The surface that this binder covers on ribonuclease BN from Atribacterota is made mostly of loops, with short stretches of strand. It mixes exposed nonpolar side chains with charged groups and accessible backbone. The binder, an 86-residue helical miniprotein, lies across it using chiefly its first and third helices.

Target sequence: MVLKKNGVKPSEKIKIYTLVDNTAGYGFQGEWGLSFYIEAQGHKILFDTGMTSLASENARLAKIDLSSIDTLVLSHGHNDHTGGLADFLKYTGDVPVISHPDIWTKKYVQENQNSLDYIGIPVCREELESRGAQFHLTTKTFEICQSIITTGEVELNNPYEKIDGDLLVKTAGEFYCDPMMDDLSLIIQTDRGLVVITGCAHRGIVNTLQHAQKITGDQRILFAIGGFHLYQASQERLDWTVQTLLSMGIQKVSPCHCTGFHAMAQIYQNMPKQYQPIYAGSVIELETGLGNG

Starting binder sequence: MDEEEVDAFKYKLVNLMMRVVQFGEEVTEEFLEEVREVIKEMKEKGVDKEEAEGIYNYLKRYQKNAPNKEEFDEFLKLVEEFLEEN

Predicted starting complex, target first:
């Protein structure tokens, strides 16, 4: 590692492209799904893949060179985040895929008394591997580079952020509540604080941000972007969440996907200066120096 | 033992912990008896030491990541006793 010169830090431009979201910008397509393409620290990272081929189609419309992606991160094992992986692999070739081992559990949602819907990864592991997926599954923090890490398993540290009771795992012919241990996020450490990228934050957006602070030792949250999973939250949880985000001093926030319209509206009303809208086709650029990594 | 059967025991025990964390259930003697019944079934099905250690470590990671950690001490002691006996 080259030592920094006194008083001079390298400039770093972080770019985050939203490849697919529930909403779309002009000329792009939307779906219930999420995918980000991230350029940071000389890395080109795909974070989640959406539900269908739309994320890769949007990436090609945006002129992103998919063959240059060097790392893929799956936030958790739900189909709206993993469903586009097989299609992306046509363009990336062989690529490391970082995630948690529980992404491979057979995941379901209880829609009503008599309806269970499969929501797990829609393509088997062997097929994805034959297309070039090189899975690196861990329960712990994974280091992509010094300043870019995954959270690993996110701690539950408050009474407001509970795992949805309608999320299930099927094993040995029976259904069990899913503890969502595979729910992870990506952290980019900068000299202005943390950039935290979430899929859905099923274990809680506040839990996720606090866990990022704990494992990095940096209390400053520069940017929180992704799904916050608030679309079914009680008003009590939503009120608490917004006040806690404010108290954390977050400088920029971009909720999307499973956050839901009512939650996004409340976040905007309480955090209008911090709020940055995103949609399929949007690009966010941040100028930062290197973090402590 | 089959991985799915081991996972079923893992989820039975995690779901008992989730009843406390998610729904505020008290850790009563009746609750602990439910834990004991799962452990008894694990013994009867021949869960070996390595498999039991995997389950225990998963529970510990869940307990570490839960807001009501102290409430699980008696729960985890029962699982620990199973490990020490094997």
């Amino acid at each position: 590692m080259v030592l920094k010169k006194n008083g001079v830090k390298p400039s770093e431009k972080i770019k985050i492209y939203t490849l697919v979201d529930n909403t779309a910008g002009y000329g792009f397509q939307g779906e219930w799904g999420l995918s980000f393409y991230i350029e940071a620290q000389g890395h080109k990272i795909l974070f989640d893949t959406g539900m269908t081929s739309l994320a890769s189609e949007n990436a090609r419309l945006a002129k992103i060179d998919l063959s240059s992606i060097d790392t893929l991160v799956l936030s958790h094992g739900h189909n709206d985040h993993t469903g586009g992986l097989a299609d992306f692999l046509k363009y990336t070739g062989d690529v490391p895929v970082i995630s948690h081992p529980d992404i491979w559990t057979k995941k379901y949602v209880q829609e009503n008394q008599n309806s269970l819907d499969y929501i797990g990864i829609p393509v088997c592991r062997e097929e994805l591997e034959s297309r070039g997926a090189q899975f690196h599954l861990t329960t712990k923090t994974f280091e992509i580079c010094q300043s870019i890490i995954t959270t690993g398993e996110v701690e539950l540290n408050n009474p407001y952020e509970k795992i949805d009771g309608d999320l299930l795992v099927k094993t040995a012919g029976e259904f069990y509540c899913d503890p969502m241990m595979d729910d992870l996020s990506l952290i980019i450490q900068t000299d202005r604080g943390l950039v935290v990228i979430t899929g859905c934050a099923h274990r809680g957006i506040v839990n996720t941000l606090q866990h990022a602070q704990k494992i990095t030792g940096d209390q400053r949250i520069l940017f929180a972007i992704g799904g916050f999973h608030l679309y079914q939250a009680s008003q009590e949880r939503l009120d608490w969440t917004v006040q806690t985000l404010l108290s954390m001093g977050i400088q920029k926030v971009s909720p999307c996907h499973c956050t839901g319209f009512h939650a996004m509206a409340q976040i905007y009303q309480n955090m209008p200066k911090q709020y940055q809208p995103i949609y399929a086709g949007s690009v966010i650029e941040l100028e930062t120096g290197l973090g402590n990594g | 033992m089959d991985e799915e059967e081991v996972d079923a025991f893992k989820y039975k025990l995690v779901n008992l912990m989730m009843r406390v964390v998610q729904f505020g259930e008290e850790v009563t003697e009746e609750f602990l008896e439910e834990v004991r019944e799962v452990i008894k079934e694990m013994k009867e099905k021949g869960v070996d030491k390595e498999e039991a250690e995997g389950i225990y470590n998963y529970l510990k990671r869940y307990q570490k990541n839960a807001p009501n950690k102290e409430e699980f001490d008696e729960f985890l002691k029962l699982v620990e006793e199973f490990l020490e006996e094997n």

All complexes described here are computed models, and the binding outcomes drawn from them are predictions, not measurements. Every mutation is made in the binder, on the best design so far.

We begin with Tyr58→Leu in helix 3. The tyrosine hydrogen-bonds to target Asp102 and rests against target Pro179 and Met181. The Tyr58→Leu variant is predicted to bind the target less well and is set aside. Leucine only grazes Met181, and binder Gln22 and Pro67 also lose some packing. A shorter side chain without a hydroxyl probably cannot both cover the nonpolar patch and reach the aspartate.

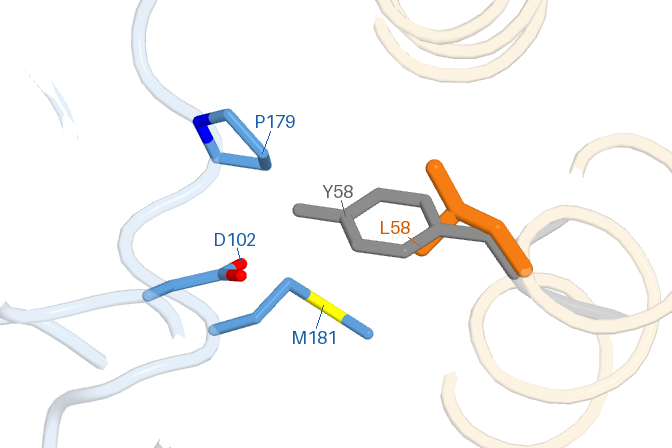
Tyr58→Leu beside target Asp102, Pro179 and Met181, with the old side chain in gray, the new one in orange and target residues in blue. Here and below, any dashes link polar atoms that lie close in one sampled model; the text follows the consensus of the predictions, so the two can differ.

Asn15→Met replaces a helix 1 residue that lies against target Tyr176 and Cys177 and hydrogen-bonds to the Cys177 backbone. The binder bearing Asn15→Met is expected to hold the target more weakly than the best design so far, and is dropped. Methionine keeps the packing but loses the hydrogen bond, while contacts around the end of helix 3 rearrange. The likely cost is a target backbone group left without its polar partner.

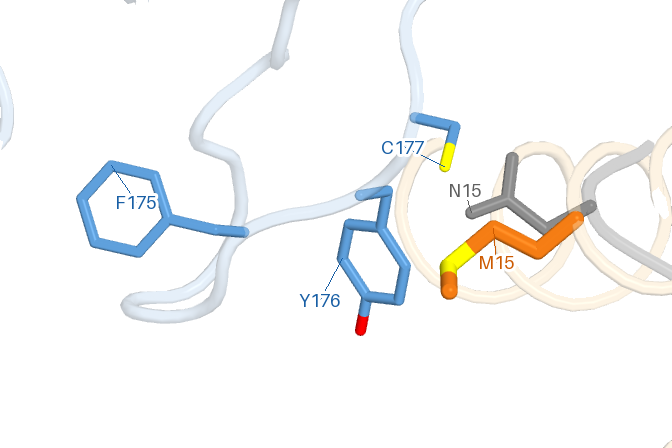
Asn15→Met beside target Phe175, Tyr176 and Cys177.

The next variant combines Tyr11→Lys and Tyr62→Trp. Tyr11, in helix 1, packs against target Val169, Thr171, Tyr176 and Pro179, and Tyr62, in helix 3, also meets Pro179. The modeled interaction suffers greatly, and neither mutation is kept. Yet lysine touches the same residues as before, and tryptophan adds packing on target Leu156 and Met181, with hydrogen bonds to the Pro179 backbone and Arg203. Meanwhile binder Met18 and Tyr58 slip off Pro179, and Ala8 off Tyr176. A charge on a largely nonpolar patch or a ring that crowds its neighbors could be responsible, but the pair cannot be separated.

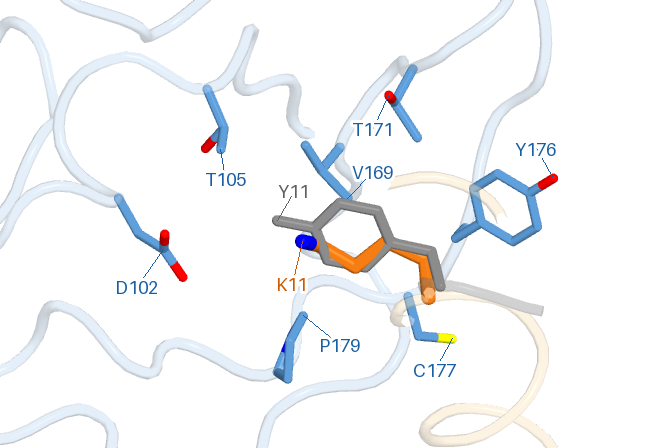
Tyr11→Lys with target residues including Val169, Thr171, Tyr176 and Pro179.

Arg61→Tyr alters a helix 3 residue that packs against target Thr139 and Glu153 and forms a salt bridge with the latter. Predicted binding after Arg61→Tyr is much weaker, so arginine stays. The tyrosine merely brushes target Glu153, Met181 and Arg203. A rigid, neutral ring appears to be a poor substitute for a flexible chain that delivers positive charge to the glutamate.

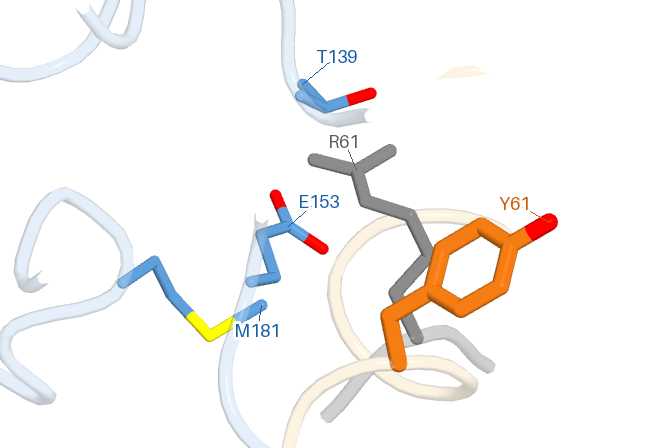
Arg61→Tyr beside target Thr139, Glu153 and Met181.

Ala66→Met lies in the loop after helix 3, where alanine makes only glancing contact with target Leu156. In the model, this variant binds the target better, and it becomes the best design so far. Methionine packs against Leu156, binder Pro67 shifts from Leu156 to target Asn157, and binder Asn65 trades its backbone hydrogen bond with Leu156 for a hydrogen bond to target Glu155. The gain may come from covering the leucine or from this local rearrangement.

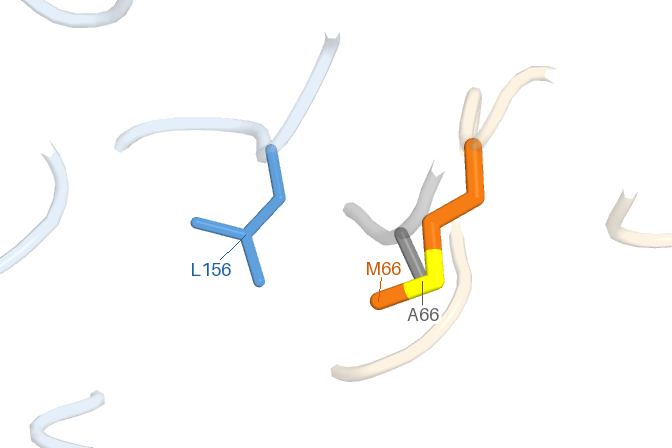
Ala66→Met beside target Leu156.

Phe31→Leu and Asn65→Gln are then made together. Phe31, in helix 2, has no lasting contact with the target, while Asn65, at the end of helix 3, packs against and hydrogen-bonds to target Glu155. The binder bearing both is predicted to stick more tightly than the best design so far and takes its place, carrying Met66 along. Leu31 remains out of contact. Gln65 hydrogen-bonds to target Glu153 and Arg203, packs on Met181 and restores the backbone hydrogen bond with Leu156. Binder Arg61 also reaches Met181, although Val14, Met66 and Pro67 lose packing. Glutamine's extra methylene plausibly brings its amide within reach of the charged pair, but a contribution from Leu31 cannot be excluded.

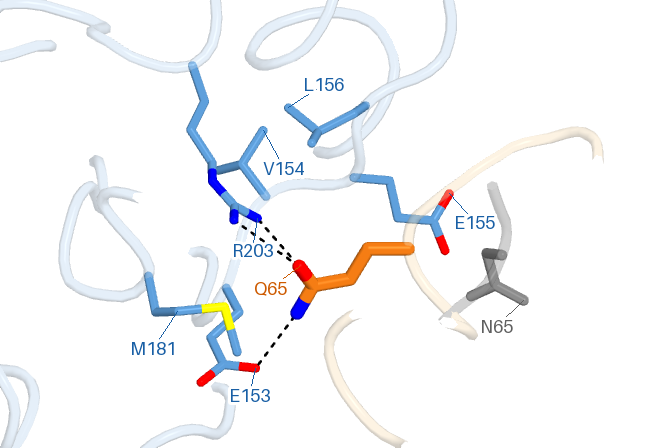
Asn65→Gln, with the old binder laid onto the new pose, near target Glu153, Glu155, Leu156, Met181 and Arg203.

Asp7→Leu changes a helix 1 residue that leans on target Thr171. The computed interaction is essentially unaffected, and the mutation is not adopted. Leucine leans on the same threonine, which suggests that this contact depends little on charge.

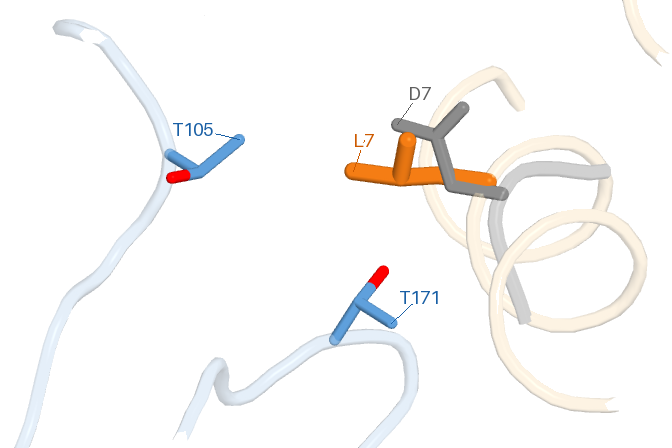
Asp7→Leu beside target Thr105 and Thr171.

Tyr62→Ser removes a ring that now packs against target Leu156, Pro179 and Met181. Binding after Tyr62→Ser is predicted to be far weaker, and the tyrosine is retained. Serine scarcely reaches Met181, and binder Tyr58 loses its contact with Pro179, though Val14 regains one. The ring probably both fills this nonpolar space and supports the neighboring tyrosine.

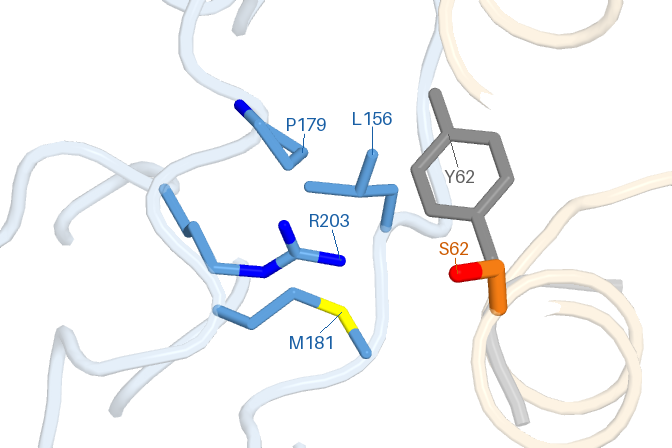
Tyr62→Ser beside target Leu156, Pro179, Met181 and Arg203.

Glu53→Gln neutralizes a helix 3 residue with no persistent target contact. The variant is expected to bind about equally well and is not carried forward. Glutamine also stays clear of the target, so this charge seems to matter little.

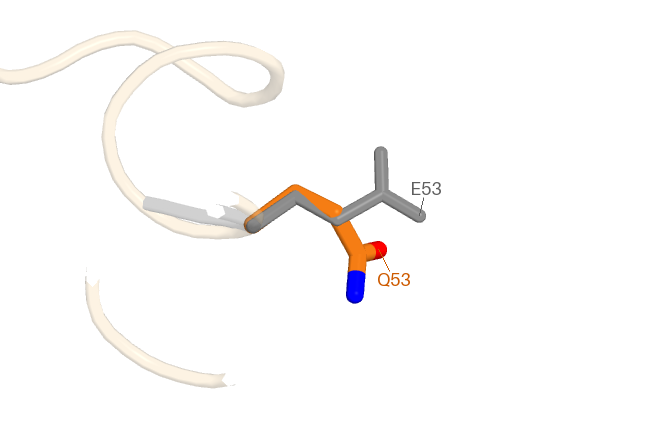
Glu53→Gln, with no target residue close enough to be drawn.

Glu4→Asp shortens a side chain near the start of helix 1. The glutamate forms a salt bridge with target Lys106, packs on Ala172 and hydrogen-bonds to its backbone, while its own backbone bonds to target Thr171. The binder bearing Glu4→Asp is predicted to stick about as well as the best design so far, which stands. Aspartate keeps the Thr171 bond and the packing but loses the salt bridge and the bond to Ala172. Those interactions may be worth little at the edge of the interface, where water competes for them.

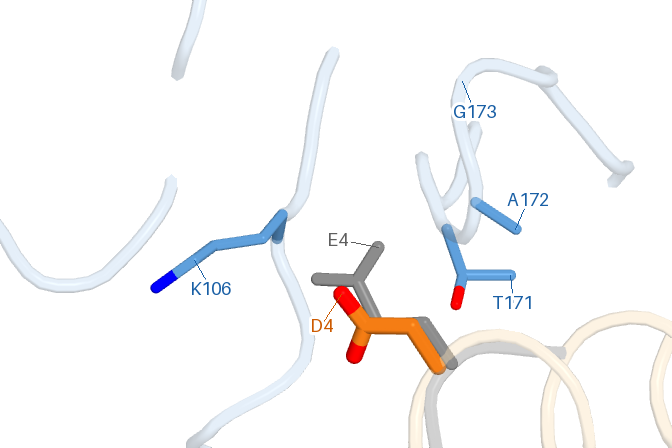
Glu4→Asp beside target Lys106, Thr171 and Ala172.

Asp48→Ser falls in a binder loop that makes no regular contact with the target. The modeled interaction is little changed, and aspartate stays. Serine makes no contact either, and although binder Met66 settles back onto target Leu156, no clear benefit follows.

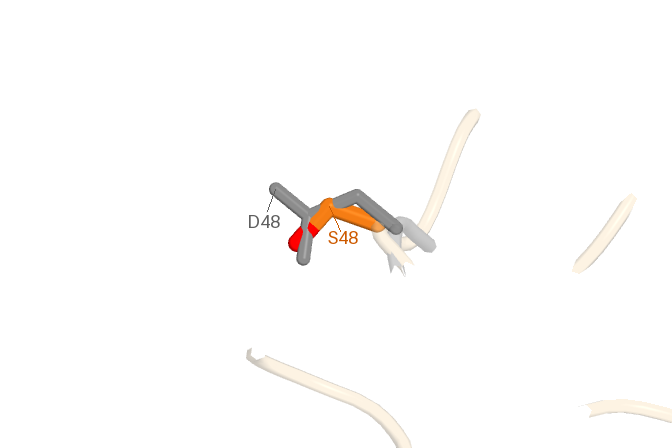
Asp48→Ser, with no target residue near enough to show.

Glu4→Asp and Asp7→Leu are next combined, altering residues that contact target Lys106, Thr171 and Ala172. Predicted binding after the pair is about the same, and neither is adopted. Asp4 again loses the salt bridge and the hydrogen bond to Ala172, and Leu7 rests on Thr171. The mutations appear to behave together as they do apart.

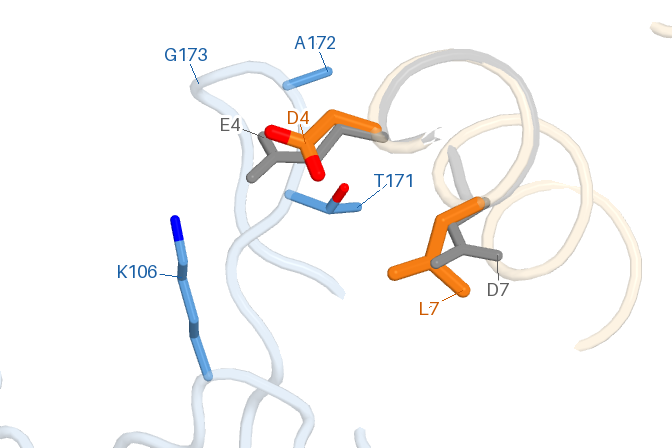
Glu4→Asp and Asp7→Leu beside target Lys106, Thr171 and Ala172.

Another helix 1 variant pairs Asp7→Pro with Tyr11→Leu. Asp7 touches target Thr171, and Tyr11 now covers target Val169, Tyr176 and Pro179. This variant is computed to bind less well and is discarded. Proline hardly meets Thr171, while leucine contacts Val169, Thr171 and Tyr176 but not Pro179. Binder Tyr58 and Tyr62 also lose Pro179, although Val14 gains it. Poorer enclosure of the target proline is one likely cause, and distortion of the helix by Pro7 is another; neither mutation is tested alone.

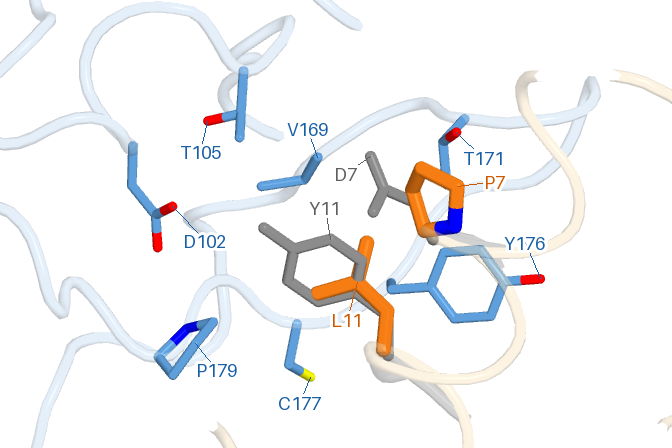
Tyr11→Leu and Asp7→Pro with target residues including Val169, Thr171, Tyr176 and Pro179.

Met66→Ala reverses an earlier mutation, at a residue that now only skims target Leu156. The binder bearing it is expected to hold the target about as well as the best design so far, so Met66 remains. Alanine skims the leucine too. Methionine's earlier advantage apparently fades once Leu31 and Gln65 are present, a reminder that a residue's value depends on its setting.

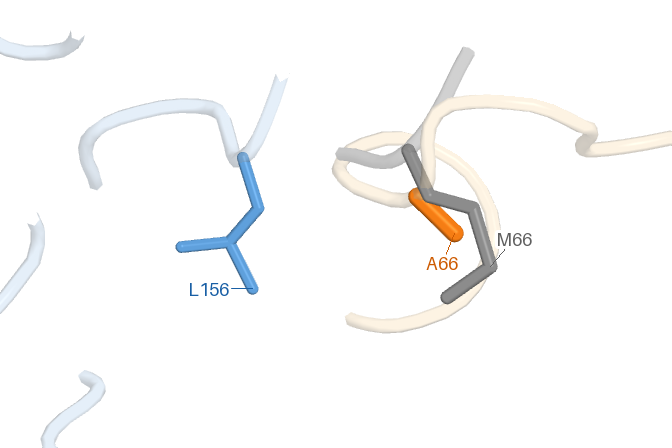
Met66→Ala beside target Leu156.

Asp2→Ser, near the amino terminus, is paired with Lys69→Pro in helix 4. Neither original residue has a stable contact with the target. The predicted interaction is effectively unchanged, and both mutations are left behind. The new residues also lie outside the interface, which probably explains the tolerance.

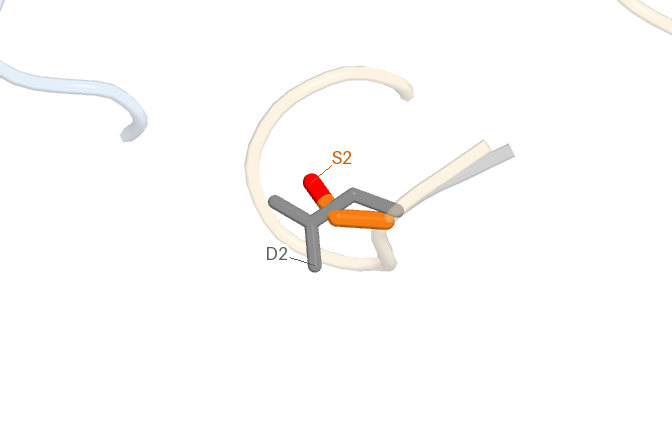
Asp2→Ser, with no target residue within drawing distance.

The best design overall carries Phe31→Leu, Asn65→Gln and Ala66→Met. It is predicted to bind better than the starting design, and its interface is modeled with confidence.

Final binder sequence: MDEEEVDAFKYKLVNLMMRVVQFGEEVTEELLEEVREVIKEMKEKGVDKEEAEGIYNYLKRYQKQMPNKEEFDEFLKLVEEFLEEN

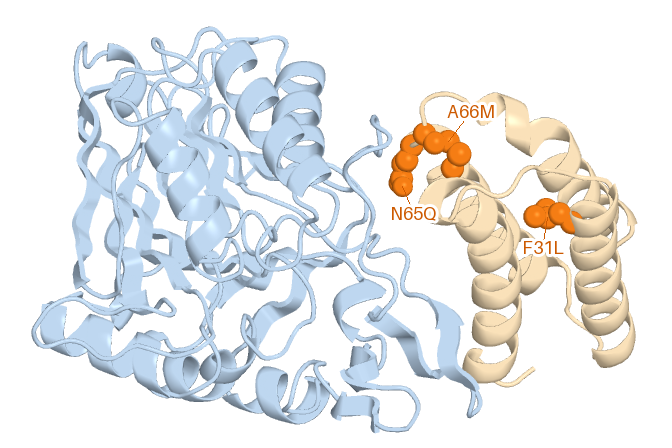
The whole final complex, with the target in pale blue, the binder in pale orange and the side chains that differ from the start as orange spheres.

For this target, the predictions favor a binder that covers the nonpolar patch of Leu156, Pro179 and Met181 and satisfies the polar groups around it. Tyrosines at binder positions 58 and 62 supply that cover, with Tyr58 also bonding to target Asp102. Binder Tyr11 extends it over target Val169 and Tyr176, though it was only changed alongside other residues. The favored polar residues are asparagine at 15 for the target's Cys177 backbone, a long positive side chain at 61 for target Glu153 and, less certainly, glutamine at 65 to link target Glu153 and Arg203. Binder positions 4, 7 and, in the final setting, 66 allow some latitude, and positions 2, 48, 53 and 69 tolerate the changes tried. The models argue against shrinking the central tyrosines, loosening the packing around target Pro179, or exchanging the polar partners at 15 and 61 for side chains that offer mainly bulk.